# Designing a minibinder against a Planctomycetota plasmid stabilization system protein

The target is a plasmid stabilization system protein from Planctomycetota.

Target sequence: MTYRVVVTGPAKHDIRSNLRWWAENRSAEEANRWFLGIEHEIASLQTMPLRHSLAEEAGLMVVEIRQMPFGLGRRPSHRVLYAVKDDEVIVYRVRAIRQSALSLEELQG

Starting binder sequence: MKLLKLLKKFGKKVESAEDYLELLAELWENADNGTFFEFFKEFREYKKKNPNKSFVDFMKENPDILRRLVERALRQ

Structure prediction before any mutation:
């Protein structure tokens, strides 16, 4: 089954903020790699989106919140927070793995 | 409007990784998700066929892609 992936405004803002951080603190090339990589992994949620485990935030909403780890190296640096609802995958936020769990307000932006 | 300003900027060439990042960030915020994912599917296919070429090369060889992305973003 193929799902429609919807990236929310807050998630888009998270991604743009991370791009700025990579460009300012690492390099434009690493920022490009990060962006292209995370876009590819988010797009992969069109199929088998239930393969990733529940996030700590899962108890905050009626739908179960899952997390997809992503990074350029061997260890993930970020996690993509999303839910599967009907035939859609809704991406709520993109967070650094070391950041604490989100409140309901933070998850919804 | 940010997108019109971006169009005027990229009437000049996209020459650096920084130009590329500014373009992607603006399109990411303004284009619908389907349009944006389709654009990257095209780039990934191009990269498979041309492993030594960059994103800047892709955009130079496909100059109407930016126009199509912007036109779709403006309809939203």
């Amino acid at each position: 089954m193929t799902y429609r992936v919807v990236v929310t405004g807050p998630a888009k803002h998270d991604i743009r903020s991370n791009l700025r951080w990579w460009a300012e603190n690492r390099s434009a090339e690493e920022a490009n790699r990060w962006f292209l990589g995370i876009e590819h992994e988010i797009a992969s949620l069109q199929t088998m989106p239930l393969r990733h485990s529940l996030a700590e935030e899962a108890g905050l909403m009626v739908v179960e919140i899952r997390q997809m780890p992503f990074g350029l190296g061997r260890r993930p640096s970020h996690r993509v927070l999303y839910a599967v609802k009907d035939d859609e995958v809704i991406v709520y936020r993109v967070r650094a793995i070391r950041q604490s769990a989100l409140s309901l307000e933070e998850l919804q932006g | 409007m940010k997108l019109l300003k971006l169009l005027k900027k990229f009437g000049k060439k996209v020459e650096s990784a920084e130009d590329y990042l500014e373009l992607l960030a603006e399109l990411w915020e303004n284009a619908d998700n389907g349009t944006f994912f389709e654009f990257f599917k095209e780039f990934r296919e191009y990269k498979k066929k041309n492993p030594n070429k960059s994103f800047v090369d892709f955009m130079k060889e496909n100059p109407d892609i930016l126009r199509r992305l912007v036109e779709r973003a403006l309809r939203q």

All structures and changes in binding described here are computational predictions, and none has been checked by experiment.

## Round 1: Phe36Tyr

Phe36Tyr, which adds a hydroxyl to a ring in the binder's third helix, is predicted to diminish binding. Neither version settles into a reliable pose on the target, so contacts cannot explain the loss. The starting design remains the template.

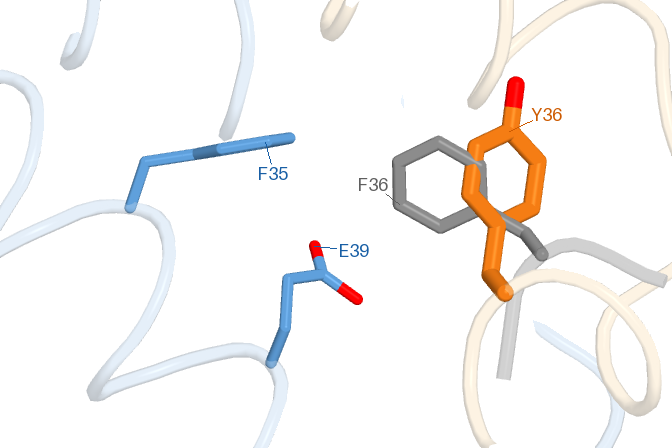
Phe36Tyr is shown with target Phe35 and Glu39, with the old side chain in gray, the new one in orange and target residues in blue. Throughout, dashed lines are the polar contacts of just the one model drawn; the description keeps to bonds found in a majority of the models.

## Round 2: Phe40Met

Phe40Met exchanges another ring in that helix for a flexible hydrophobic chain and leaves predicted affinity about the same. The binder's placement stays uncertain, and the substitution is not kept.

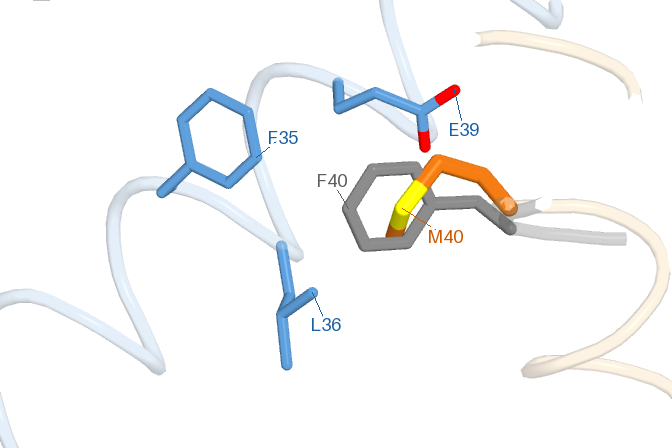
Phe40Met is shown with target Phe35, Leu36 and Glu39.

## Round 3: Leu21Phe

In the second helix, Leu21Phe is predicted to be harmless but no help. The larger side chain yields no dependable pose, and Leu21 stays.

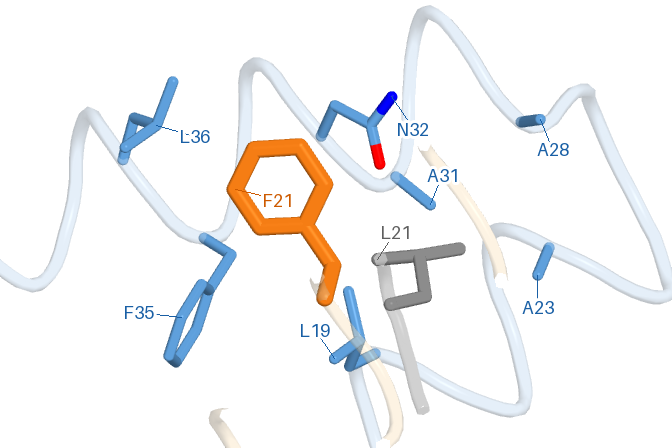
Leu21Phe is shown with target residues including Ala28, Ala31, Asn32 and Phe35.

## Round 4: Phe36Arg

Predicted binding is weaker with Phe36Arg. Both replacements for Phe36 are more polar, which may matter, but there is no trustworthy interface to support that reading.

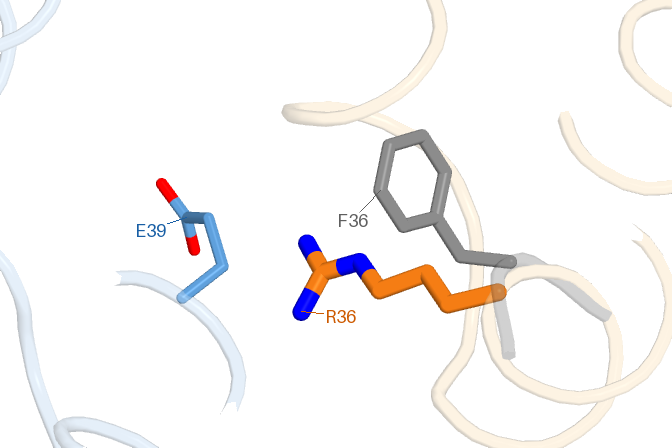
Phe36Arg is shown with target Glu39, the old binder overlaid on the new pose.

## Round 5: Ala25Lys

Ala25Lys places a long, positive side chain in the second helix and ranks worse. The pose is still unresolved, leaving the cause open, and alanine is retained.

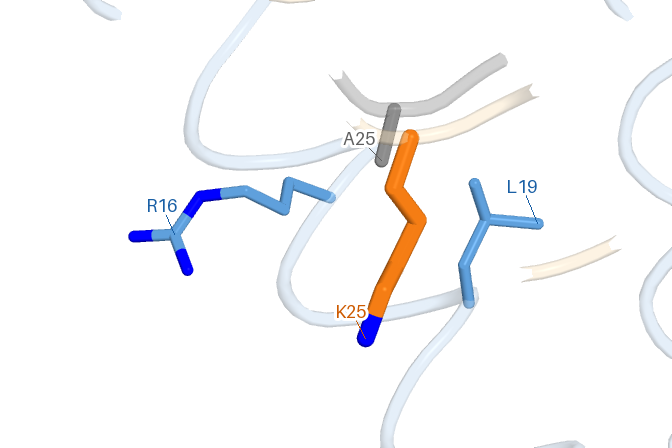
Ala25Lys is shown with target Arg16 and Leu19.

## Round 6: Glu26Trp and Arg44Asn

Together, Glu26Trp and Arg44Asn are predicted to be harmful. They remove a charge from the second and third helices respectively, but neither can be blamed individually, and no reliable pose emerges. Both are dropped.

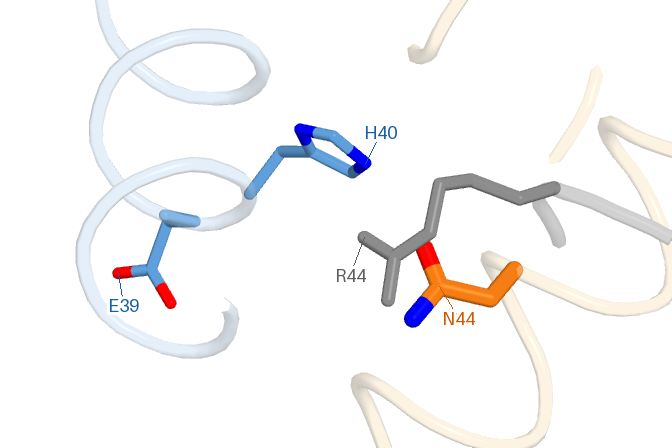
Arg44Asn is shown with target Glu39 and His40.

## Round 7: Phe43Val

With Phe43Val, in the third helix, predicted affinity increases. The binder now adopts a credible pose, with Val43 resting against target Leu36. A smaller hydrophobic side chain may let the helix settle where the ring did not. This design becomes the template.

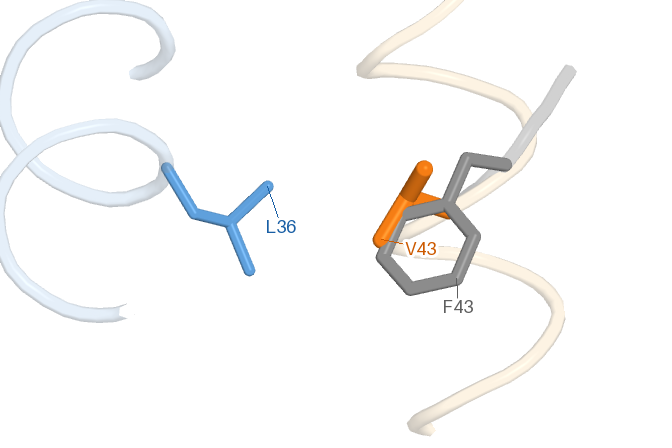
Phe43Val is shown with target Leu36.

## Round 8: Gly34Gln

Gly34Gln is predicted to boost binding and is carried forward. Glycine had no consistent target contact, and glutamine only grazes target Gln46. Elsewhere, binder Phe55 gains packing against target Leu36, while binder Asn33 loses it against target Val6. The benefit may be indirect, since glutamine suits a helix better than glycine does.

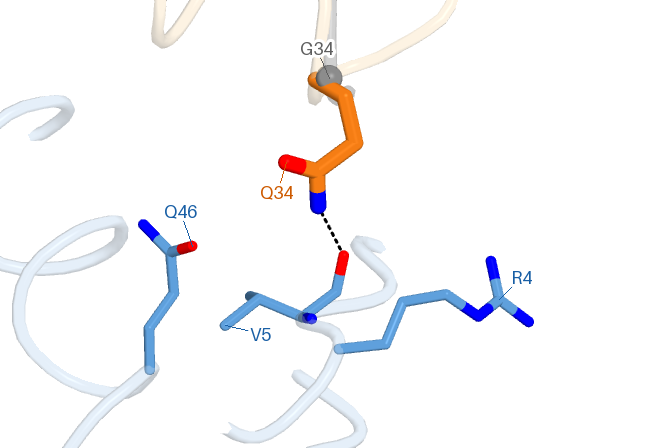
Gly34Gln is shown with target Arg4, Val5 and Gln46.

## Round 9: Phe37Gln

Predicted affinity decreases sharply with Phe37Gln. The third-helix ring lay against target Val5, Ile42 and Ala43, whereas glutamine merely brushes Val5. Binder Arg44 gains a hydrogen bond to target His40, but binder Ala17, Asn33 and Phe55 lose contacts. This nonpolar patch between strand and helix appears to need a large hydrophobic partner, and Phe37 stays.

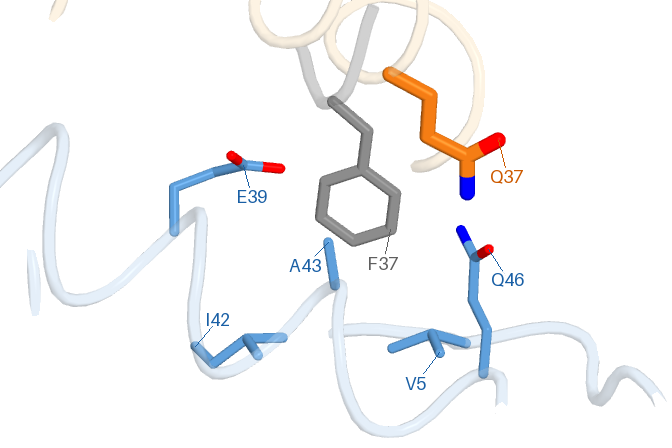
Phe37Gln is shown with target Val5, Glu39, Ile42, Ala43 and Gln46.

## Round 10: Glu18Lys

Glu18Lys reverses a charge in the second helix and ranks worse than the template. Glutamate packed against target Ala28, which lysine scarcely reaches. The looser fit may account for the loss, and glutamate is kept.

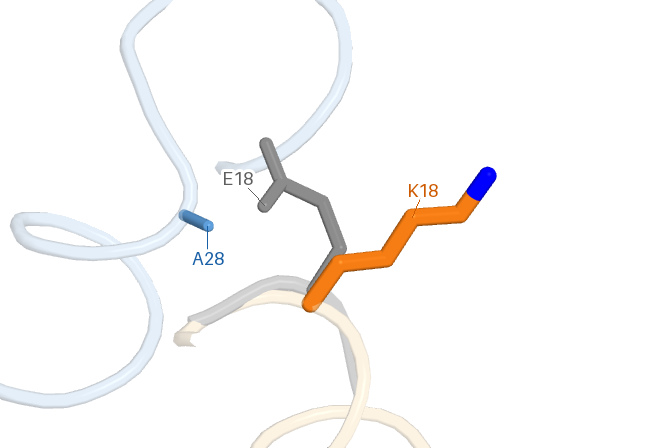
Glu18Lys is shown with target Ala28.

## Round 11: Asn33Asp

Asn33Asp, early in the third helix, is predicted to diminish binding. Asparagine hydrogen-bonded to the backbone of target Val5 and packed against target Val7, and aspartate trades both for a salt bridge with target Lys12. Binder Phe36 gains contact with target Phe35, but binder Leu21 loses target Asn32, and binder Ala25 and Glu26 lose target Arg16. The new bridge apparently fails to offset these losses, and the template is unchanged.

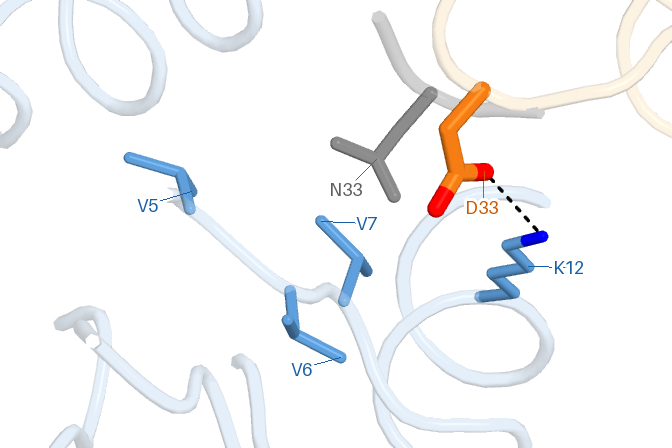
Asn33Asp is shown with target Val5, Val6, Val7 and Lys12.

## Round 12: Gln34Arg

Gln34Arg is predicted to be harmful and is discarded. The light touch on target Gln46 disappears, and arginine finds no lasting partner. Binder Phe36 gains packing, but the salt bridge from binder Glu26 to target Arg16 goes, as do hydrogen bonds from binder Ala31 and Asn33. Arginine also favors helices, so its length or charge may be what disturbs the pose.

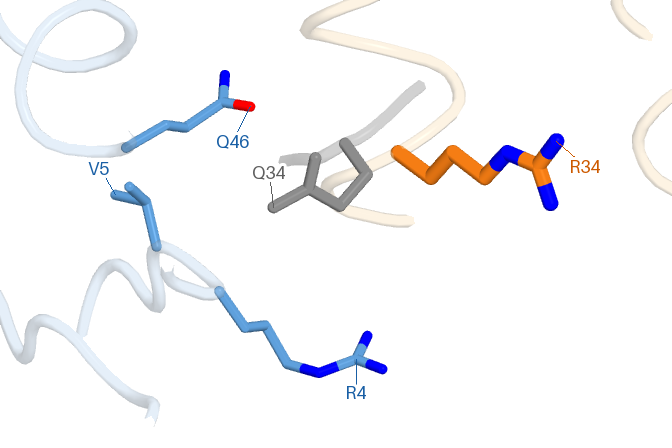
Gln34Arg is shown with target Arg4, Val5 and Gln46.

## Round 13: Asn33Asp and Arg67Glu

Combining Asn33Asp with Arg67Glu makes predicted binding stronger, and both enter the template. Aspartate again gives up the Val5 bond and pairs with target Lys12, but now also packs against target Val6 and Val7 and hydrogen-bonds to the Val7 backbone. Binder Glu22 gains a salt bridge with target Arg16, while binder Ala17, Glu18 and Leu21 leave target Ala28.

Because Asn33Asp alone ranked worse on the same template, Arg67Glu makes the difference in this pairing, though it is never tried alone. Position 67, in the fifth helix, has no stable target contact with either residue, so its influence is presumably indirect.

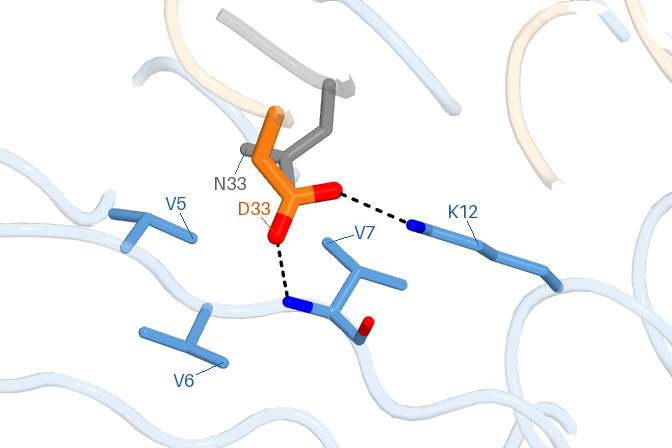
Asn33Asp, from the paired substitutions, is shown with target Val5, Val6, Val7 and Lys12.

## Round 14: Glu26Tyr

Predicted affinity decreases with Glu26Tyr. Glutamate both packed against target Arg16 and formed a salt bridge with it, while the uncharged tyrosine hardly meets it. Binder Glu22 also loses its bridge to Arg16, despite new contacts from binder Glu18, Trp28 and Glu29. The arginine seems to prefer acidic partners, and Glu26 remains.

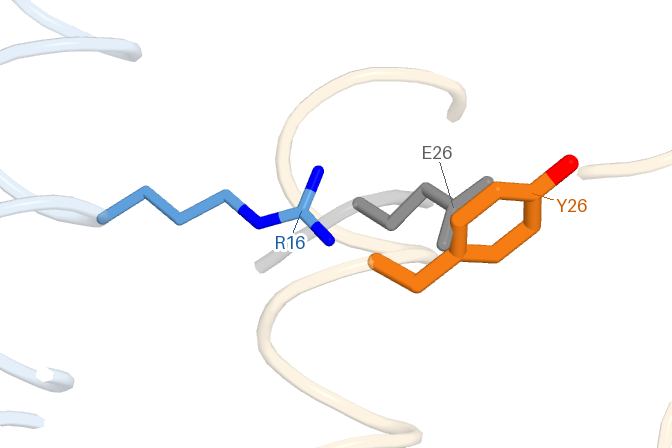
Glu26Tyr is shown with target Arg16.

## Round 15: Phe55Ile

Phe55Ile, in the fourth helix, is predicted to boost binding greatly and joins the template. Phenylalanine packed against target Asn32 and Leu36. Isoleucine keeps both, adds target Phe35 and hydrogen-bonds through its own backbone to Asn32, suggesting that a compact side chain allows a closer approach. Binder Glu18, Glu29 and Ala31 gain contacts, while binder Leu21, Gln34 and Phe36 lose some.

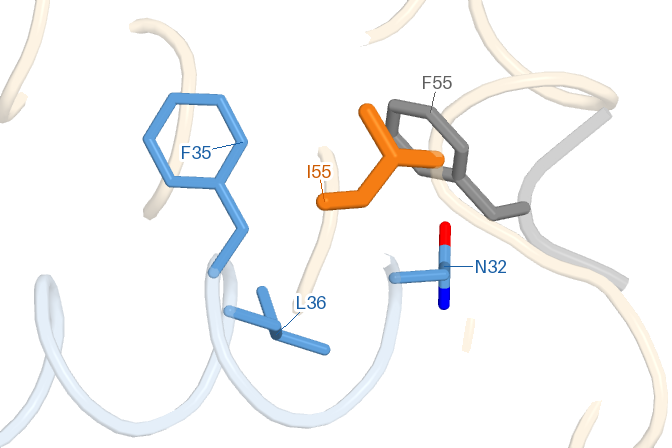
Phe55Ile is shown with target Asn32, Phe35 and Leu36.

## Round 16: Ile55Met

Ile55Met ranks far worse. Methionine loses the backbone hydrogen bond and the packing against target Asn32 and Phe35, retaining only a glancing contact with target Leu36. All three residues tried here are hydrophobic, so isoleucine's short, branched shape is the likely advantage, and it stays.

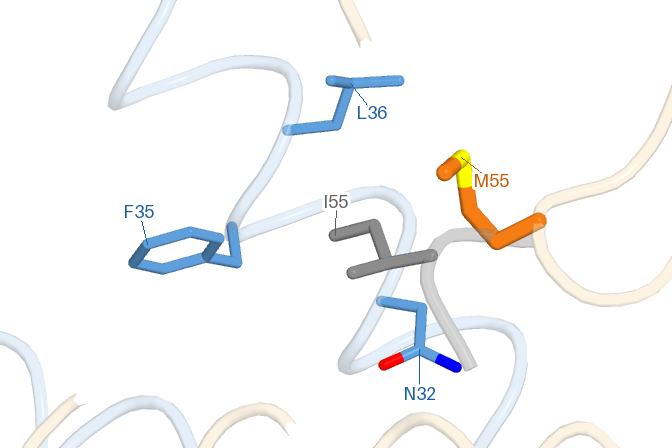
Ile55Met is shown with target Asn32, Phe35 and Leu36.

## Round 17: Asp19Glu

Asp19Glu lengthens an acidic side chain in the second helix, and predicted binding is much weaker. Neither residue holds a contact with the target, so the interface offers no explanation. Aspartate is retained.

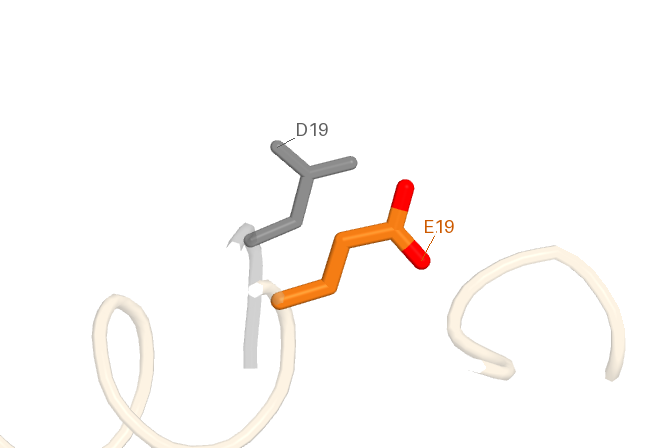
Asp19Glu is shown with no target residue near enough to be drawn.

## The final design

The best design is the template from round 15, carrying Asn33Asp, Gly34Gln, Phe43Val, Phe55Ile and Arg67Glu. It ranks far better than the start and has a confidently predicted interface.

Final binder sequence: MKLLKLLKKFGKKVESAEDYLELLAELWENADDQTFFEFFKEVREYKKKNPNKSIVDFMKENPDILERLVERALRQ

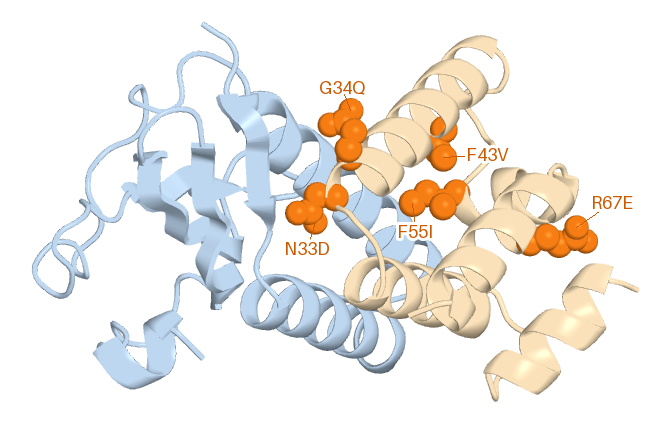
The final complex is shown with the target in pale blue, the binder in pale orange and the side chains that differ from the start as orange spheres.

## What the target wants from a binder

The predictions favor a hydrophobic center. Binder Phe37 covers target Val5, Ile42 and Ala43, while a compact, branched Ile55 fits against target Asn32, Phe35 and Leu36. Binder Leu24, Ala25, Trp28 and Phe40 also surround target Phe35, with Trp28 extending to target Val7, Lys12 and Ile15, although Leu24 and Trp28 are never varied.

Around this center, the predictions favor complementary charges. Binder Glu22, Glu26 and Glu29 pair with target Arg16, Glu22 also reaches target Arg20, and binder Arg44 pairs with target Glu39. Binder Asp33 joins target Lys12 to contacts along the strand, but is favored only alongside Glu67. Binder Val43, Gln34 and Asp19 are also preferred, despite lacking steady target contacts in the final model.

The predicted liabilities on the binder are a polar residue at 37, methionine or a ring at 55, loss of the acid at 26, lysine at 18, arginine at 34 and glutamate at 19. Tyrosine or arginine at 36 and lysine at 25 are disfavored too, though only in designs without a reliable pose.